Client: The target is a histidine phosphatase family protein from an Alphaproteobacteria bacterium.

Target sequence: MKRLFLLRHAKASREEPGLNDRDRPLAERGRNDAARIGRLLHEEIYIPDTILCSTSVRTRETLELILPELSARPIVQYRSELYLAAAETILAAVRGARHEAGALMIVGHNPGLEDCARELVREPTGRRIRKRYATMTEKFPTCALAVIDFDVEHWSGVAANGGELEFFVRPKDLRDTQA

Starting minibinder: MRSPEELERLFEEAFEEMRREYSDREGRRKFAHAFAQRVLEKSGRPPAFFFNFFRRLGKVVRQ

The two are predicted to dock like this:
């Protein structure tokens, strides 16, 4: 059994003249949403043990706001190839993860992240999870989180349509109001 | 530290306590967090070592 968390960075500030895309920071709403996702991971006993994070400011800041909320400290690696990565690059990073990692998180960008999620998740049969699946395939907004389970011994066995959606949430699905 | 059988027993006792003593999800969450923290602190092992145990712990919280 392996568990994959796919997290899109939280809402970033607007583009500005002279500011490189890589350097765009989070917007205030994005900061609140990231902290909220961190609390959800804590509350639901979702414990990533390894995190691969894109090197952009918005992905780093998203992770920095999540880490204090987590139940345990993961191994964190910042990976430049994940910056605006296509789905196949994200999947290569997933398939290359150490087999000692049970719960792997990717903090990344669309469209590669949402394309990866759609490729990996098989269509569910249970009624409750069918709604979350439909929501995920419709839109993967900033700070959305997908939790995907694979019945494999090694990450190298992760394949298209091989994942079962365990959970999907958007910031707007959470009951907590921004403070 | 501990054999696989000892770890299984430790976690099974925690699952039973959660089911017996906590009727609501919030109580089970608080217990599960305290338990997981103690396991990590006392074992000195990385979280990855306990992945399957923590996955099962989360399932009991959400029941």

Consultant: Every structure and outcome here is a computed prediction, with no binding measurements behind it.

Client: What does H33D+A48K do?

Consultant: Predicted binding is much weaker. The binder's His33 hydrogen-bonds to target His42 and Ser71, and its Ala48 rests against target Asp49. The mutant cannot be placed reliably, so its contacts are unknown and neither change can be singled out.

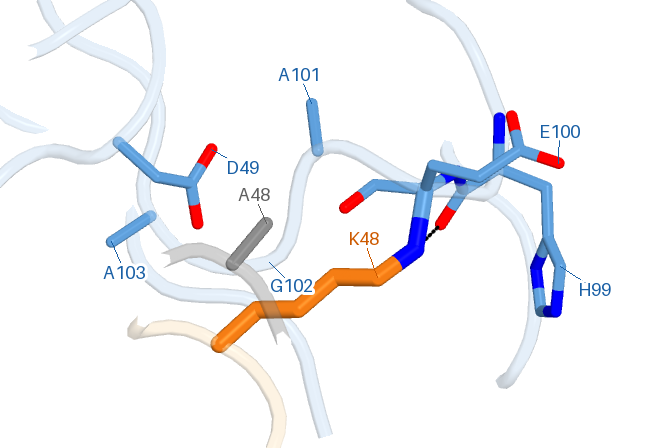
A48K near target Asp49 and Glu100, with the old side chain gray, the new one orange and target residues blue. Only one of the repeated predictions is pictured each time, with dashes for its possible hydrogen bonds; the description keeps to bonds found in a majority of the models.

Client: And L57R?

Consultant: It too gives far weaker predicted binding. Leu57, in the binder's third helix, only grazes target Ile45, and the mutant has no dependable bound arrangement. A charge here may disturb the binder's own packing, but the contacts do not settle that.

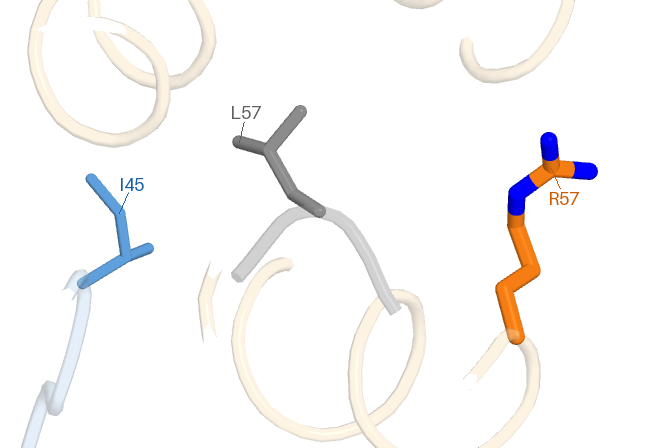
L57R beside target Ile45, with the mutant laid onto the earlier design's pose.

Client: How does A36V fare?

Consultant: Predicted binding is stronger, and this mutant becomes the incumbent. Ala36, in the binder's second helix, has no lasting target contact, whereas valine reaches target Ile47. The larger nonpolar side chain probably fills a gap. Binder His33 also gains contact with target Glu43.

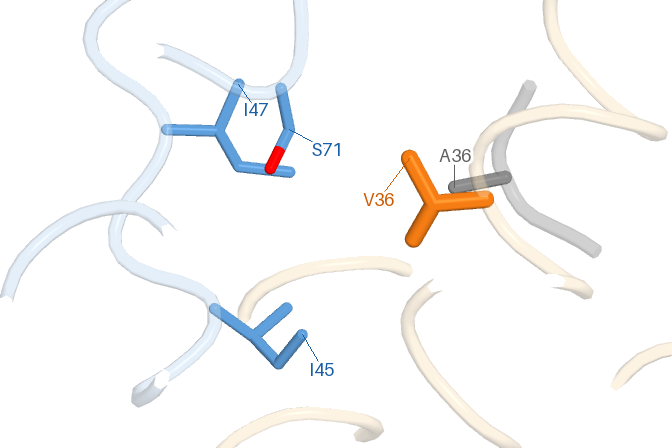
A36V with target Ile45, Ile47 and Ser71.

Client: What about R55Q?

Consultant: That weakens predicted binding. Arg55, in the binder's third helix, lies against target Met1 and Arg3, while glutamine touches only Met1. The shorter side chain seems to cover too little of this patch.

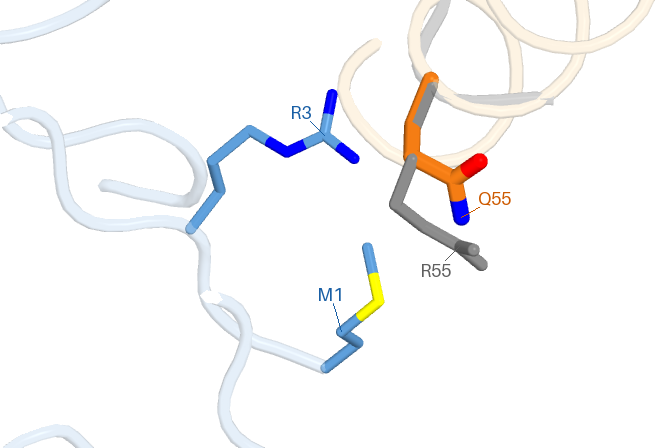
R55Q with target Met1 and Arg3.

Client: What happens with F51Y?

Consultant: The mutant is predicted to bind more weakly. The binder's Phe51 nestles among target Met1, Lys2, Arg3, Gly102 and Ala103. Tyrosine hydrogen-bonds to the Met1 backbone but keeps only the packing against Gly102. Accommodating the hydroxyl may pull the ring out of place.

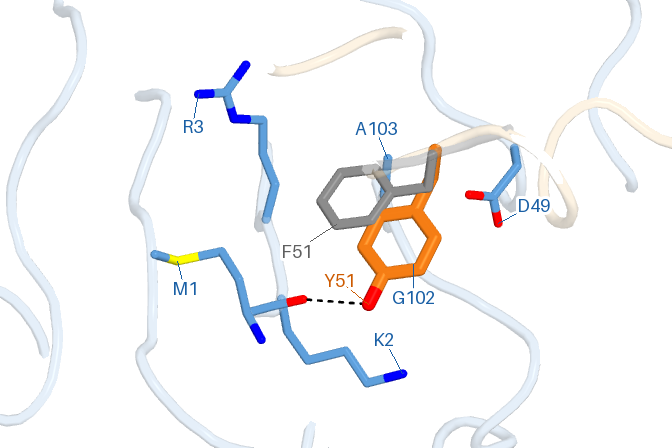
F51Y among target Met1, Lys2, Arg3, Gly102 and Ala103.

Client: And H33N+R55Y?

Consultant: Predicted binding strengthens, so both changes join Val36 in the incumbent. Binder Asn33 keeps the hydrogen bond to the target's His42 backbone and adds bonds to the His42 and Ser71 side chains. Binder Tyr55 still covers target Met1 and Arg3, and also touches and hydrogen-bonds to Asp149. Either change could be responsible, and the gain comes despite binder Gln37 losing its bond to the target's Ser71 backbone.

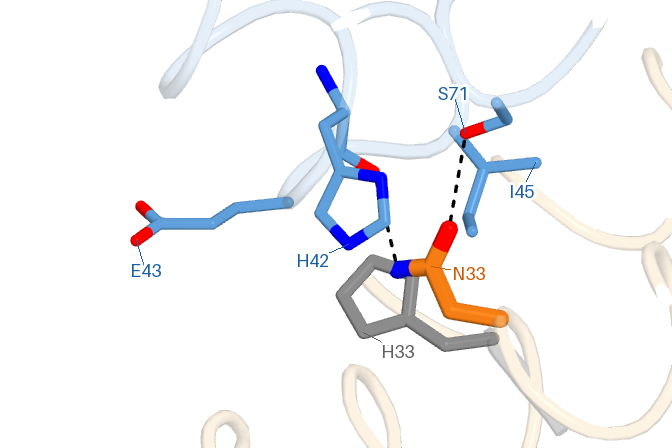
H33N with target His42, Glu43, Ile45 and Ser71.

Client: What does Q37K do?

Consultant: Predicted binding is essentially unchanged, and the incumbent keeps Gln37. Neither glutamine nor lysine now holds a steady target contact from this second-helix position, which may be why the added charge matters little.

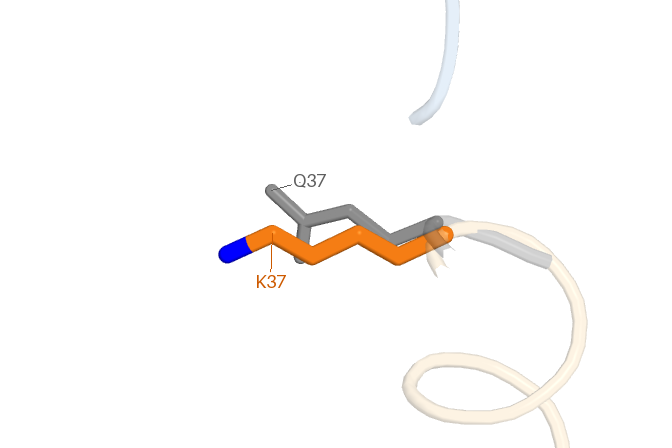
Q37K, with no target residue near enough to draw.

Client: How about Y55R+L57A?

Consultant: The pair makes predicted binding weaker. Binder Arg55 retains target Met1 and Arg3 but gives up Asp149. Binder Ala57, like leucine, only brushes target Ile45, while binder Val61 loses its contact with that residue. Both losses are plausible causes, and this mutant does not separate them.

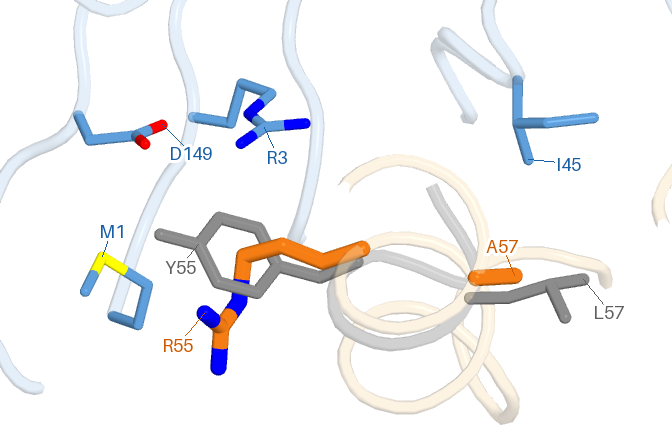
Y55R+L57A with target Met1, Arg3, Ile45 and Asp149.

Client: And A32L?

Consultant: Much weaker binding is predicted. The binder's Ala32 sits against target Ile45, yet the larger leucine hardly touches it. Binder Asn33 loses target Ile45 and its bond to Ser71, and binder Val36 shifts from target Ile47 to Ile45. This suggests leucine is too bulky and displaces the second helix.

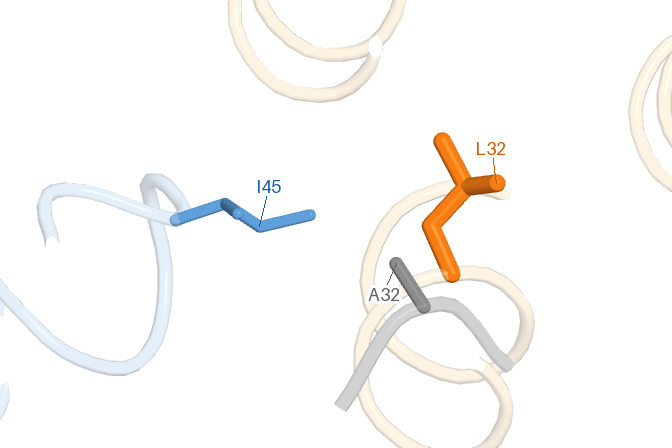
A32L beside target Ile45.

Client: What comes of F51Q?

Consultant: Predicted binding weakens. Glutamine hydrogen-bonds to target Asp49 and the Ile47 backbone and stays against Gly102 and Ala103, but loses Met1, Lys2 and Arg3. Binder Tyr55 also parts from target Asp149. New polar bonds apparently cannot replace the ring's broad fit.

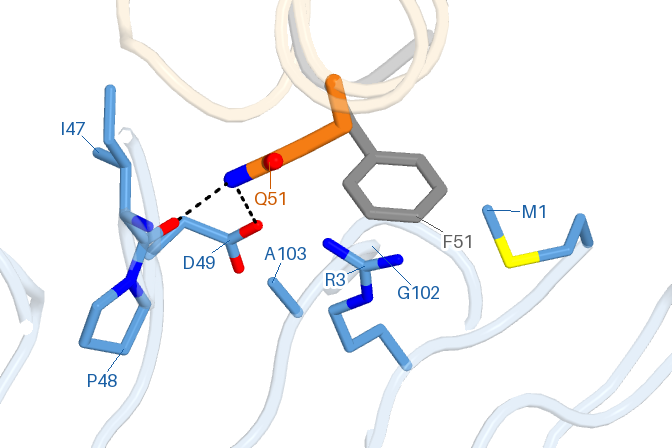
F51Q with target Met1, Arg3, Ile47, Asp49, Gly102 and Ala103.

Client: What about R25Q?

Consultant: It leaves predicted binding about level, so Arg25 stays. This second-helix arginine forms a salt bridge with target Glu44, which glutamine scarcely reaches. The bridge seems to add little, as is common when water competes for charged groups.

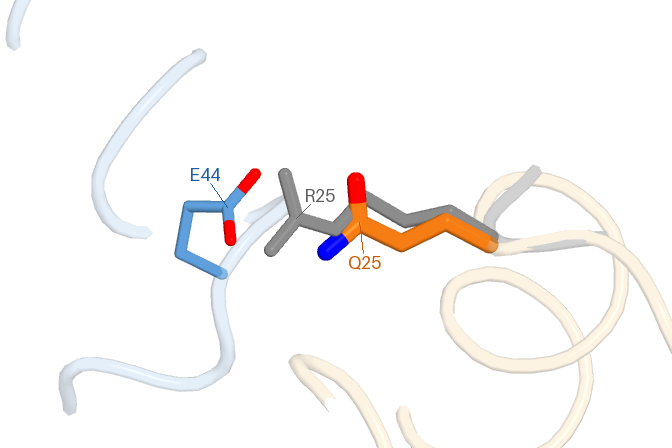
R25Q beside target Glu44.

Client: How does R29V+F54Y fare?

Consultant: Predicted binding is weaker. Binder Val29 keeps contact with target Glu43 but lacks arginine's salt bridge to Glu44, and binder Tyr54 meets target Ile47 as phenylalanine does. Packing is also lost between binder Asn33 and target Ile45, and between binder Tyr55 and target Asp149. The cost cannot be assigned to either change alone.

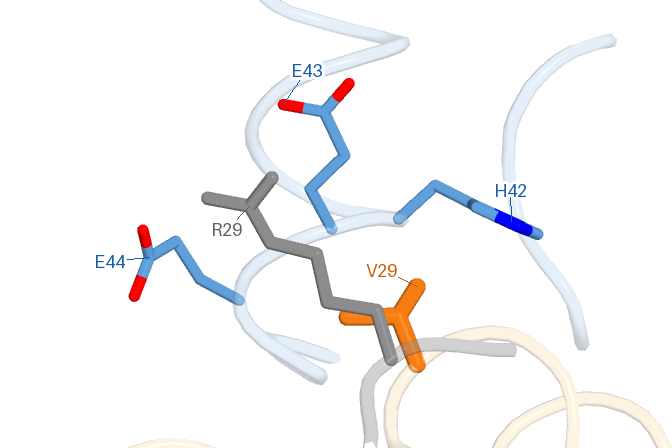
R29V with target His42, Glu43 and Glu44.

Client: And F51L?

Consultant: Here predicted binding is far weaker. Of phenylalanine's partners on the target, leucine retains only Gly102. Binder Tyr55 loses its bond to target Asp149, and binder Leu40 leaves target Ala72. Being nonpolar is apparently insufficient, and the site seems to need the flat, unsubstituted ring.

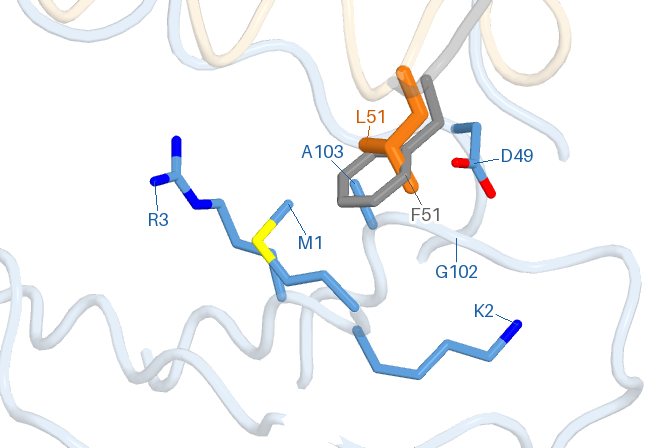
F51L among target Met1, Lys2, Arg3, Gly102 and Ala103.

Client: What does A48E+F54L do?

Consultant: Together they weaken predicted binding. Binder Glu48 gains a salt bridge to target Arg98, but lies against the like-charged Asp49 and Glu100. Binder Leu54 touches target Ile45 as well as Ile47, while the binder's Asn33 and Val36 lose target Ser71 and Ile47, respectively. Charge repulsion, altered packing or both could be at work.

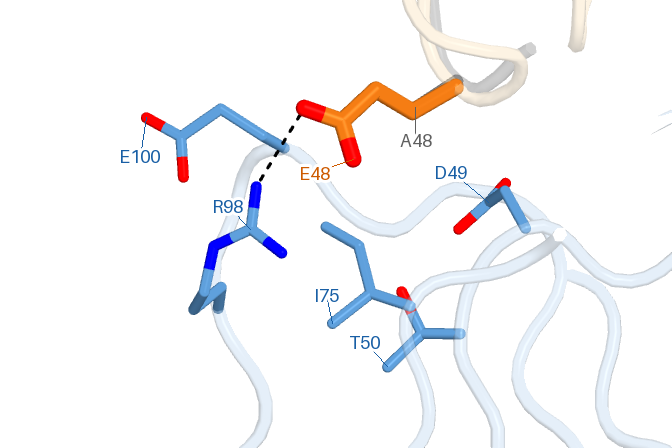
A48E with target Asp49, Arg98 and Glu100.

Client: What about R29A?

Consultant: Stronger binding is predicted, and Ala29 enters the incumbent. Alanine still touches target Glu43, though the salt bridge to Glu44 disappears and binder Asn33 loses target Ile45. The contacts do not explain the gain. One possibility is that a small, helix-favoring residue steadies the second helix.

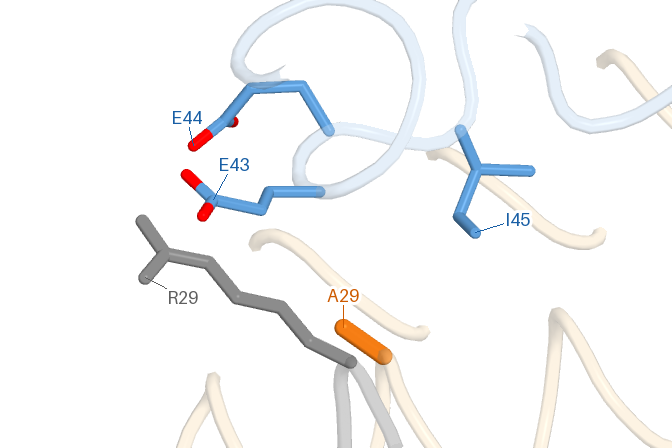
R29A with target Glu43, Glu44 and Ile45.

Client: How does L40Q fare?

Consultant: Predicted binding comes out weaker. Both side chains meet target Ala72 from the binder's second helix, and the mutant even adds contacts elsewhere, with target Ser71 and Asp49. The cause is unclear, although a polar amide may suit alanine's methyl group less well than leucine does.

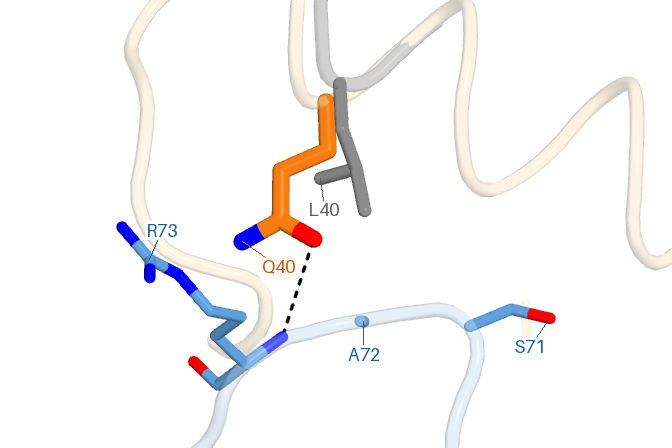
L40Q with target Ser71, Ala72 and Arg73.

Client: And N33D?

Consultant: This change weakens predicted binding. Aspartate keeps a hydrogen bond to the target's His42 side chain but loses those to the His42 backbone and Ser71. Asparagine and histidine can donate hydrogen bonds, whereas charged aspartate cannot, which probably accounts for the loss.

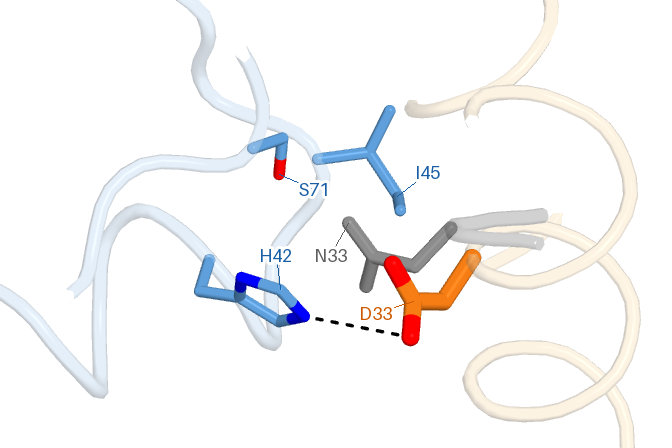
N33D with target His42, Ile45 and Ser71.

Client: Which design is best overall?

Consultant: The incumbent carrying R29A+H33N+A36V+R55Y. Its predicted binding is much stronger than the starting design's, and its interface is modelled with confidence.

Final sequence: MRSPEELERLFEEAFEEMRREYSDREGRAKFANAFVQRVLEKSGRPPAFFFNFFYRLGKVVRQ

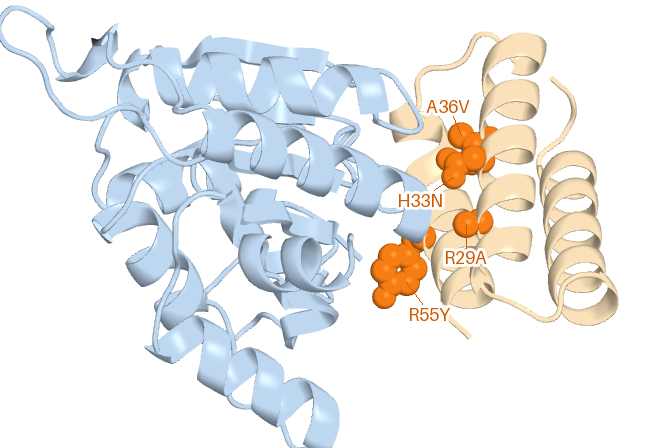
The final complex, with the target pale blue, the binder pale orange and the side chains that differ from the start as orange spheres.

Client: So what does this target want from a binder?

Consultant: The predictions favor close fit along the binder's second and third helices. On the second, they favor alanine at 29 and at 32, against target Glu43 and Ile45, and a hydrogen-bond donor such as asparagine at 33 for target His42 and Ser71. Valine at 36 and leucine at 40 supply nonpolar contact with target Ile47 and Ala72.

On the third helix, they favor phenylalanine at 51, spanning the target's first residues and its Gly102 and Ala103. Tyrosine at 55 adds a reach to target Asp149, though its benefit is seen only alongside another change. The binder's Ala48 and Phe54 are sensible to keep, on evidence from paired changes. Its Arg62 bridges to target Glu166, but is never varied.

The predictions disfavor bulk at binder position 32, aspartate at 33, glutamine at 40 or 55, arginine at 57, and tyrosine, glutamine or leucine at 51. Salt bridges from 25 or 29 to target Glu44 each appear dispensable, and a new hydrogen bond seems a poor trade when it costs well-fitted packing.